Side-chain changes in a minibinder against a DUF7673 domain-containing protein

The target, a DUF7673 domain-containing protein from Pseudomonadota, is represented by this sequence: MIPGTSATTPPQRRPVILHVSFDEAGAAIGRLLAIAMPPTRAAETGASWKVADFLLAWWNGDECGHFPIIHLCNVDAVIAEDMLTIMAYLAQESTTYADAWGYRDAMGDLWVRYRGDPAEAV

The starting design is a minibinder of 73 residues: SPPSPADQAVLDELGAEIARRYPGVSPATREKVVRFLAAQYPNVAEPESRRRAERLVAYRPFMSWLIDRLDAQ

A model of the two together, with the target as the first chain:
Amino acid sequence: MIPGTSATTPPQRRPVILHVSFDEAGAAIGRLLAIAMPPTRAAETGASWKVADFLLAWWNGDECGHFPIIHLCNVDAVIAEDMLTIMAYLAQESTTYADAWGYRDAMGDLWVRYRGDPAEAV
Amino acid sequence: SPPSPADQAVLDELGAEIARRYPGVSPATREKVVRFLAAQYPNVAEPESRRRAERLVAYRPFMSWLIDRLDAQ
């Protein structure tokens, strides 16, 4: 494909980022938080810790953990769709953290549950 | 167990960096944050561990939460 301005030139490919609104991303984050943080620890599932890994990998660089992409094959489709929704939002916007939706403290609670309470480490 | 001298030197540098990046943090809370980093990175003098610790200190959303949590102790 050669770029040009002629009417006979095929349309130049440009990046297309799936549009996800701020509110749609926020709702997806909220649903995932509920899965990772059910009302009791006994209600946690294999999906709960995979979702926690996803959210923590986004929240704080290398040290909140990593999310193996193969986990998309190992969660329910609705969970995977919420993960993709968040990733699509991040791909179209400047760097944004869960704090932008007011979820900072919820992410901290997630850290405490799945990584340990920093207050007990000191 | 206490950090090695090499690890302690890196932790001292991280403490200074925290003071620069988060100037409202009290010395007592900064000391708690440094103790958290020592536990999080037991070999912090190792170059990859040091880079990770430096990146964590630079991430304001996490650090603001951590500082608030340790300040409440």

The site on the target combines nonpolar surface, from Trp59, Tyr97, Trp111, Val112 and Pro118, with the acidic Asp62, Glu63 and Asp117 and the basic Arg104. The binder lays its fourth helix along the nonpolar surface, faces the target's Asp62 and Glu63 with its third, and reaches the target's Trp111, Pro118 and Val122 with its second. All structures and outcomes here come from computation, not from measurement. Each round alters the template, the best design so far, and is judged against it.

Round 1 changes leucine 66 to isoleucine and arginine 69 to valine in the binder's fourth helix, and the predicted verdict is an impaired binder. Ile66 still rests on the target's Pro118. Val69, however, only grazes that proline and gives up the arginine's contact with target Val112 and salt bridge to target Asp117. The shorter reach is a plausible cause, although the two changes are not separated.

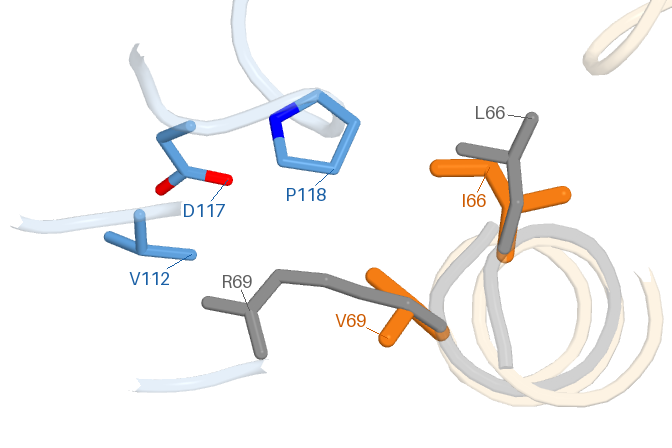
Binder arginine 69 to valine and leucine 66 to isoleucine, with old side chains gray, new ones orange, and target Val112, Asp117 and Pro118 blue. Throughout, dashed lines are the polar contacts of just the one model drawn; the discussion ignores those that don't recur across predictions.

Round 2 changes arginine 52 to histidine in the third helix, with essentially no effect on predicted binding. The salt bridge to target Glu63 becomes a hydrogen bond, and the histidine lies against both that residue and target Asp62. One polar arrangement seems to substitute for another, and the template keeps its arginine.

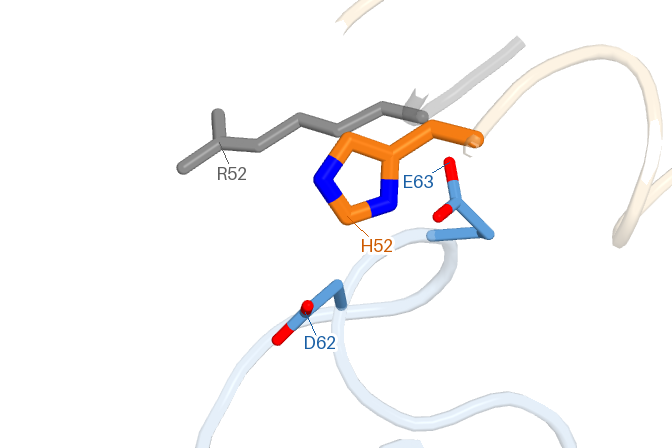
Binder arginine 52 to histidine, beside target Asp62 and Glu63.

Round 3 changes arginine 69 to tyrosine, and against the template the prediction is better. Tyrosine preserves the contacts with target Val112 and Pro118, and in place of the salt bridge it leans on target Asp117 and hydrogen bonds to it. Binder Leu70 also reaches the proline. A ring tipped with a hydroxyl probably suits this boundary between nonpolar and acidic surface. The variant becomes the template.

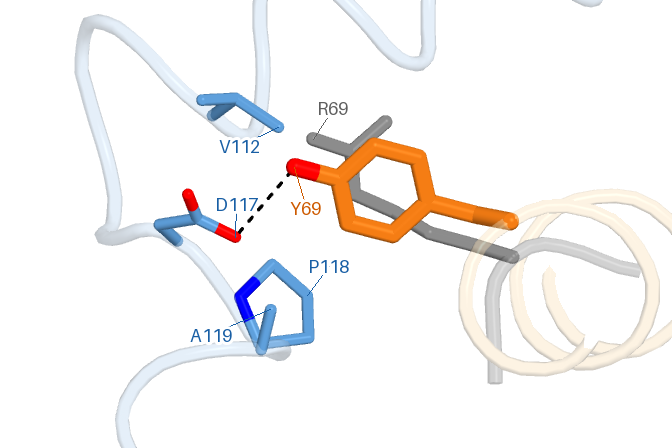
Binder arginine 69 to tyrosine, with target Val112, Asp117, Pro118 and Ala119.

Round 4 changes lysine 32 to tyrosine in the second helix, and the prediction, in short, is far worse. The lysine lies against target Val122, whereas the variant cannot be placed reliably on the target. A rigid ring may fit poorly where a flexible chain is accommodated, but there are no dependable contacts to confirm this.

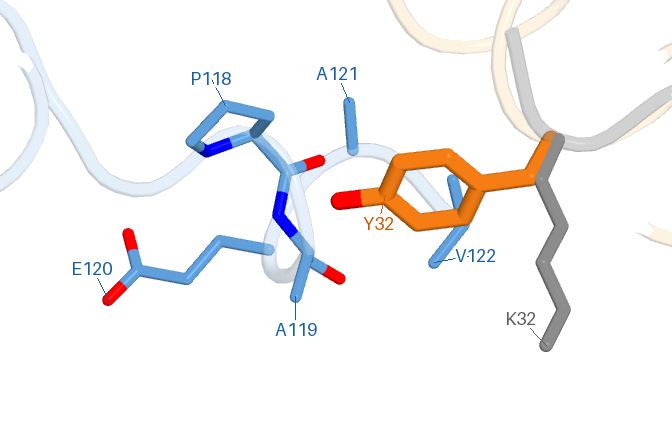
Binder lysine 32 to tyrosine, overlaid on the template's pose, near target residues Pro118 to Val122.

Round 5 changes arginine 55 to tyrosine in the third helix and tyrosine 59 to leucine in the following loop, and the modelled interaction suffers greatly. In the template, binder Arg55 just brushes target Asp62, while binder Tyr59 meets the target's Trp59, Asn60 and Tyr97 and hydrogen bonds to the tryptophan's backbone. The variant has no trustworthy pose, and this round alone cannot assign the loss to either change.

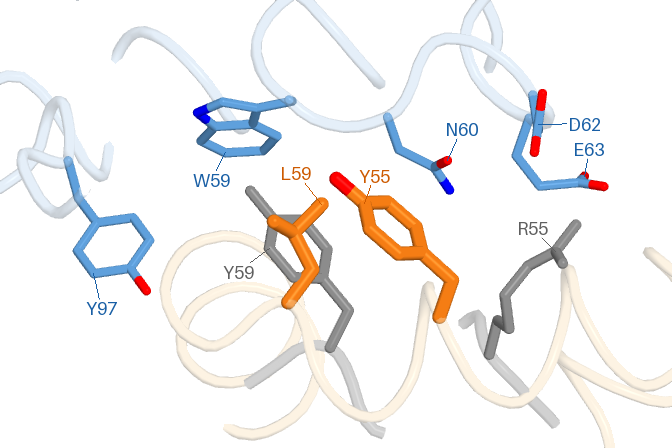
Binder tyrosine 59 to leucine and arginine 55 to tyrosine, with target Trp59, Asn60, Asp62, Glu63 and Tyr97.

Round 6 changes tyrosine 69 to valine, and the computed verdict is a weaker binder. The contacts with target Val112 and Asp117 disappear, hydrogen bond included, leaving a faint touch on target Pro118, from which binder Leu70 also withdraws. Valine appears too short to span this patch, and its branched shape is generally less favorable in a helix.

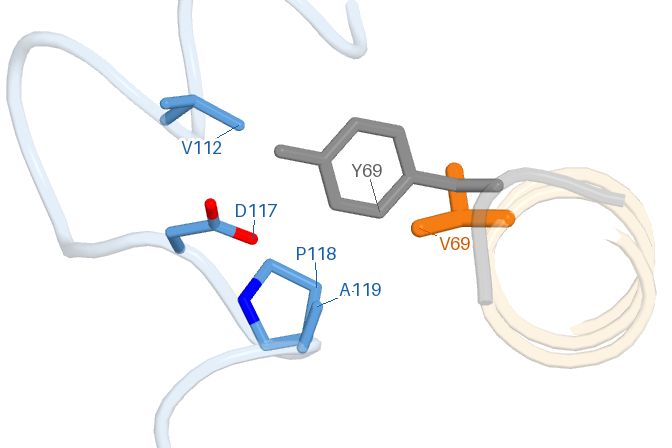
Binder tyrosine 69 to valine, with target Val112, Asp117, Pro118 and Ala119.

Round 7 changes phenylalanine 36 to tyrosine in the second helix, and the expected effect on binding is about nil. The phenylalanine touches target Trp111 and Pro118, and the tyrosine retains only the proline. The added hydroxyl seems to be tolerated without finding a partner on the target, and phenylalanine stays.

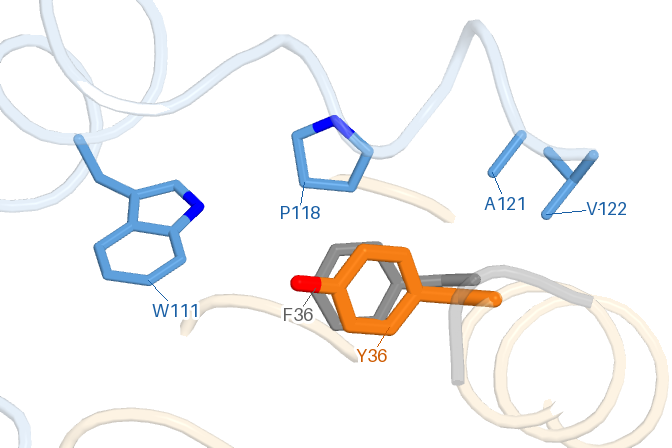
Binder phenylalanine 36 to tyrosine, among target Trp111, Pro118, Ala121 and Val122.

Round 8 changes leucine 66 to aspartate, which is predicted to be far worse than the template. The leucine sits against target Pro118, and with aspartate the binder finds no convincing placement. A likely reason is that a carboxylate pressed against a proline ring would shed water without gaining a polar partner.

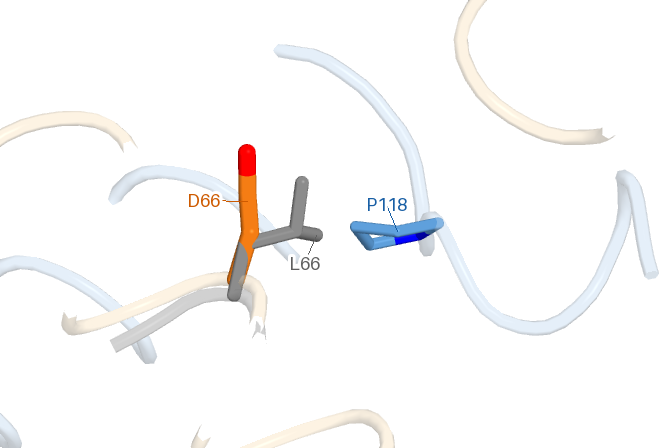
Binder leucine 66 to aspartate, overlaid on the template's pose, beside target Pro118.

Round 9 changes phenylalanine 36 to isoleucine, and the prediction, in a word, is worse. Isoleucine keeps target Pro118 and trades target Trp111 for Val122, while binder Leu70 loses the proline. Because tyrosine gives up the same tryptophan contact without penalty, that loss is an insufficient explanation. The flat aromatic shape may be what matters.

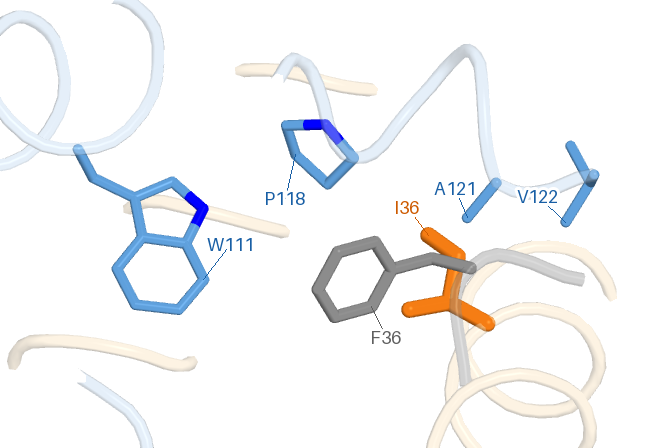
Binder phenylalanine 36 to isoleucine, among target Trp111, Pro118, Ala121 and Val122.

Round 10 changes arginine 52 to histidine and tyrosine 59 to leucine, and the modelled interaction benefits. Binder His52 lies against target Asp62 and Glu63 without the former salt bridge. Binder Leu59 holds the target's Trp59 and Tyr97 but drops the backbone hydrogen bond and the contact with target Asn60, and binder Trp65 parts from target Trp59. These losses do not readily explain a gain, though leucine may fit the aromatic residues well. Both changes enter the template, and the tolerance of leucine here suggests that the trouble in round 5 lies with binder Tyr55 or with that pairing.

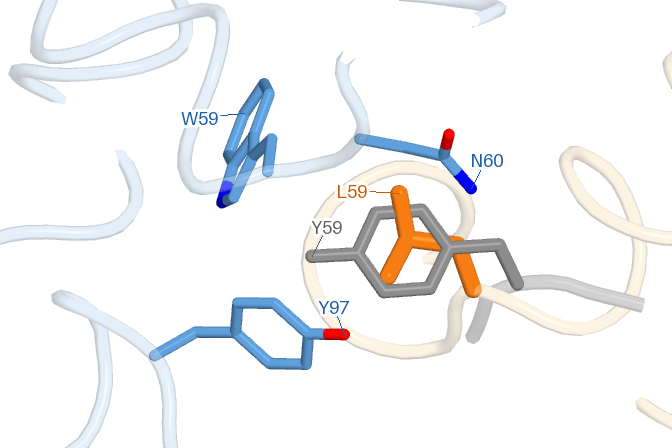
Binder tyrosine 59 to leucine, with target Trp59, Asn60 and Tyr97.

Round 11 changes alanine 53 to tyrosine and tyrosine 69 to arginine, and the predicted verdict is a severely impaired binder. Position 53, in the third helix, has no lasting contact with the target in either form. Arg69 hydrogen bonds to the backbone of target Ala121, abandoning the tyrosine's hold on target Val112, Asp117 and Pro118. The direction agrees with round 3, but the added bulk at position 53 may contribute.

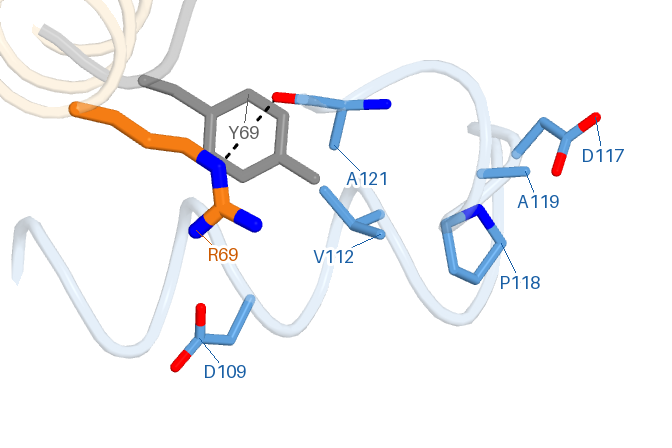
Binder tyrosine 69 to arginine, with target Val112, Asp117, Pro118 and Ala121.

Round 12 changes histidine 52 to lysine, with a negligible effect on predicted binding. Lysine remains against target Asp62 but leaves target Glu63. Arginine, histidine and lysine thus perform similarly when exchanged singly, suggesting that this acidic patch accepts a range of basic or polar partners. Histidine is retained.

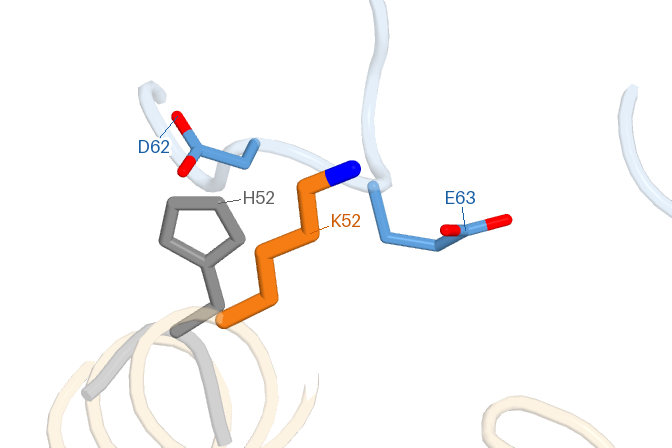
Binder histidine 52 to lysine, beside target Asp62 and Glu63.

Round 13 changes phenylalanine 62 to alanine in the fourth helix, and the computed result falls below the template. The ring spans the target's Trp59 and Trp111, whereas alanine reaches only the former, and binder Tyr69 loses target Pro118. New contacts elsewhere, such as binder Leu70 with target Val122, apparently cannot replace the aromatic packing.

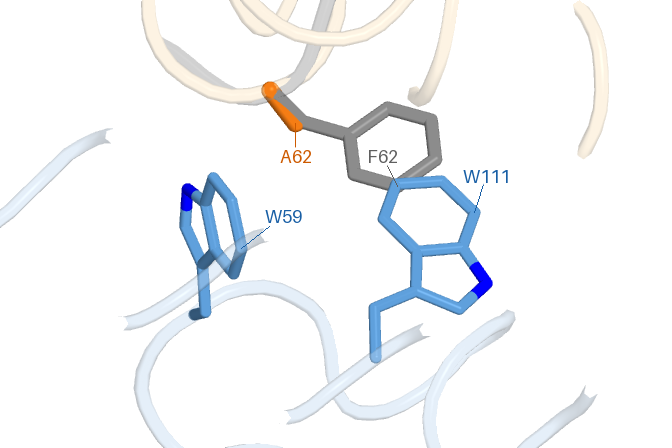
Binder phenylalanine 62 to alanine, with target Trp59 and Trp111.

Round 14 changes glutamine 40 to arginine and arginine 55 to glutamate, and the prediction is, simply, better. On the second helix, Arg40 keeps the glutamine's contact with target Trp111 and adds a salt bridge to target Glu63 and a hydrogen bond to its backbone. Glu55 exchanges salt bridges with target Asp62 and Glu63 for a negative charge close to both, which would ordinarily be repulsive. The new arginine may outweigh that cost, but neither change is tested alone. Both are carried forward.

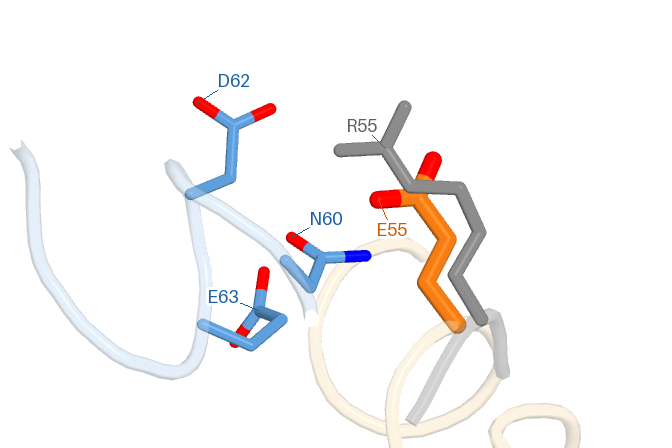
Binder arginine 55 to glutamate, near target Asn60, Asp62 and Glu63.

Round 15 changes aspartate 68 to glutamate and leucine 70 to lysine in the fourth helix, and the predicted interaction suffers badly. In the template, Asp68 forms a salt bridge with target Arg104, and Leu70 covers target Pro118 and Ala119. The variant's placement is too uncertain to interpret. The longer acid, the charge on a nonpolar patch, or both could be responsible.

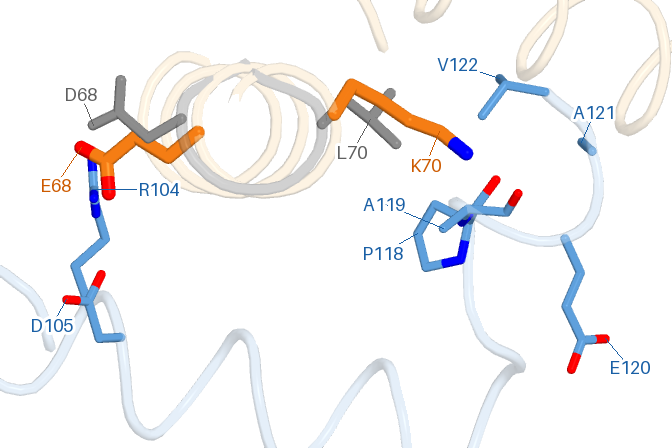
Binder leucine 70 to lysine and aspartate 68 to glutamate, overlaid on the template's pose, near target Arg104, Asp105, Pro118 and Ala119.

Round 16 changes tyrosine 41 to serine and aspartate 68 to glutamate, and the computed verdict is a much poorer binder. From its loop, Tyr41 hydrogen bonds to target Glu63, which serine scarcely reaches, and binder His52 shifts its hydrogen bond from that residue to target Asp62. Glu68 keeps the salt bridge to target Arg104 but approaches the like-charged target Asp105. Its presence in round 15 as well makes glutamate suspect, without isolating it.

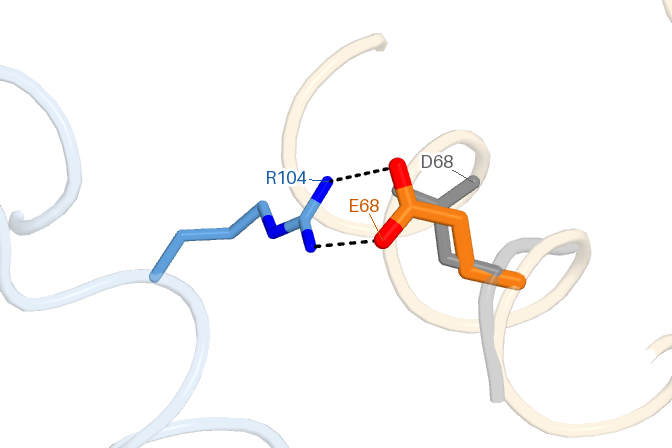
Binder aspartate 68 to glutamate, beside target Arg104.

Round 17 changes leucine 66 to arginine, and the expected effect on binding is strongly unfavorable. The leucine's contact with target Pro118 gives way to a complex that cannot be modelled with confidence. Since aspartate does the same, the position probably needs nonpolar character and tolerates neither sign of charge.

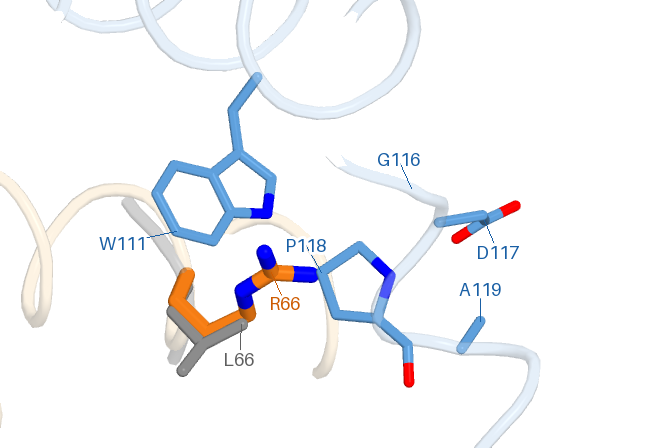
Binder leucine 66 to arginine, overlaid on the template's pose, near target Trp111, Asp117 and Pro118.

Round 18 changes histidine 52 to arginine and leucine 59 to asparagine, and relative to the template the prediction is worse. Arg52 regains the salt bridge to target Glu63 and leaves target Asp62. Binder Asn59 hydrogen bonds to the backbone of target Trp59 but no longer nestles against that residue or target Tyr97. Given the earlier tolerance at position 52, the lost nonpolar contact is the likelier cause.

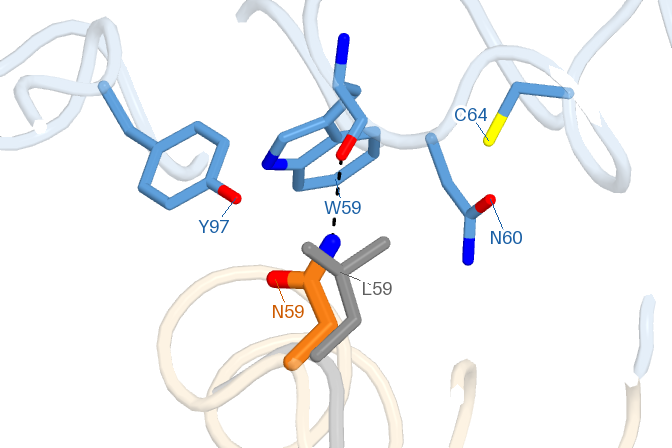
Binder leucine 59 to asparagine, with target Trp59, Asn60, Cys64 and Tyr97.

Round 19 changes phenylalanine 62 to alanine again, now on the template bearing Arg40 and Glu55, and the prediction, put briefly, is far worse. Alanine again keeps target Trp59 and loses target Trp111. Binder Arg40 also leaves target Trp111, although binder Phe36 gains it, and binder Tyr69 slips off target Pro118. The repeated penalty suggests that the ring helps seat its neighbors as well as making its own contacts.

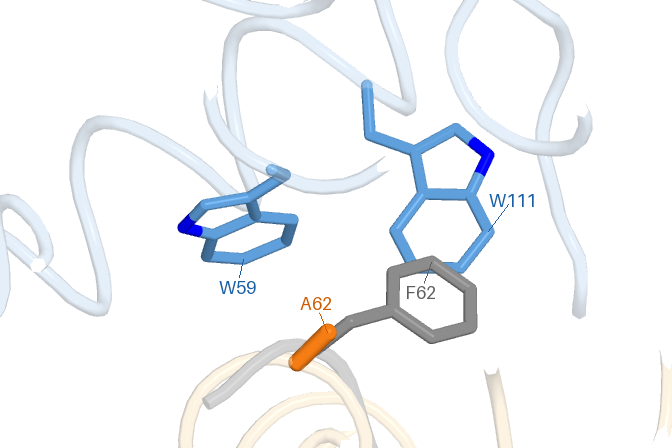
Binder phenylalanine 62 to alanine, shown against target Trp59 and Trp111.

The best design is the template from round 14, which is predicted to be far better than the start and has a confidently modelled interface. It carries glutamine 40 to arginine, arginine 52 to histidine, arginine 55 to glutamate, tyrosine 59 to leucine and arginine 69 to tyrosine.

Its sequence is: SPPSPADQAVLDELGAEIARRYPGVSPATREKVVRFLAARYPNVAEPESRRHAEELVALRPFMSWLIDYLDAQ

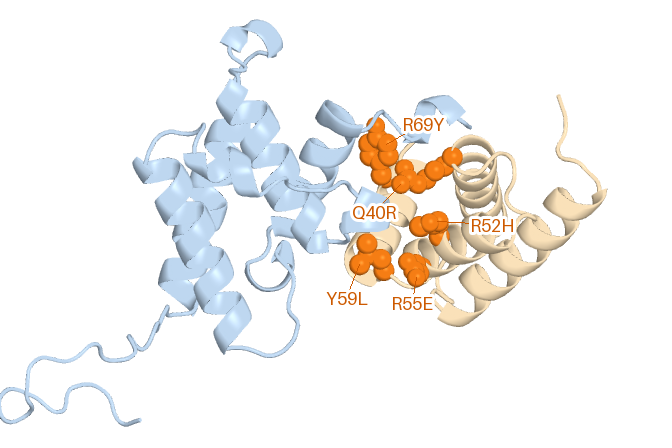
The whole final complex, with the target pale blue, the binder pale orange, and side chains that differ from the start as orange spheres.

The predictions favor a binder whose fourth helix presents large nonpolar side chains to this target. Phenylalanine at position 62 spans the target's Trp59 and Trp111, leucine at 66 covers target Pro118, and tyrosine at 69 joins nonpolar contact to a hydrogen bond with target Asp117. Binder Trp65 also lies broadly across the site, though it is never varied. Around this helix, the predictions favor an aromatic ring at position 36 and, on the evidence of paired changes, leucine at 59.

Near the target's Asp62 and Glu63, binder position 52 accepts histidine, arginine or lysine. Binder Arg40 with Glu55 is favored as a pair, which does not show that the glutamate is useful by itself. The binder's Tyr41, Ala53, Asp68 and Leu70 are sensible to keep, and tyrosine at 55 is doubtful, although these lessons also rest on paired changes. The predictions most directly disfavor, in the binder, a charge at 66, alanine at 62, tyrosine at 32, valine at 69 and isoleucine at 36.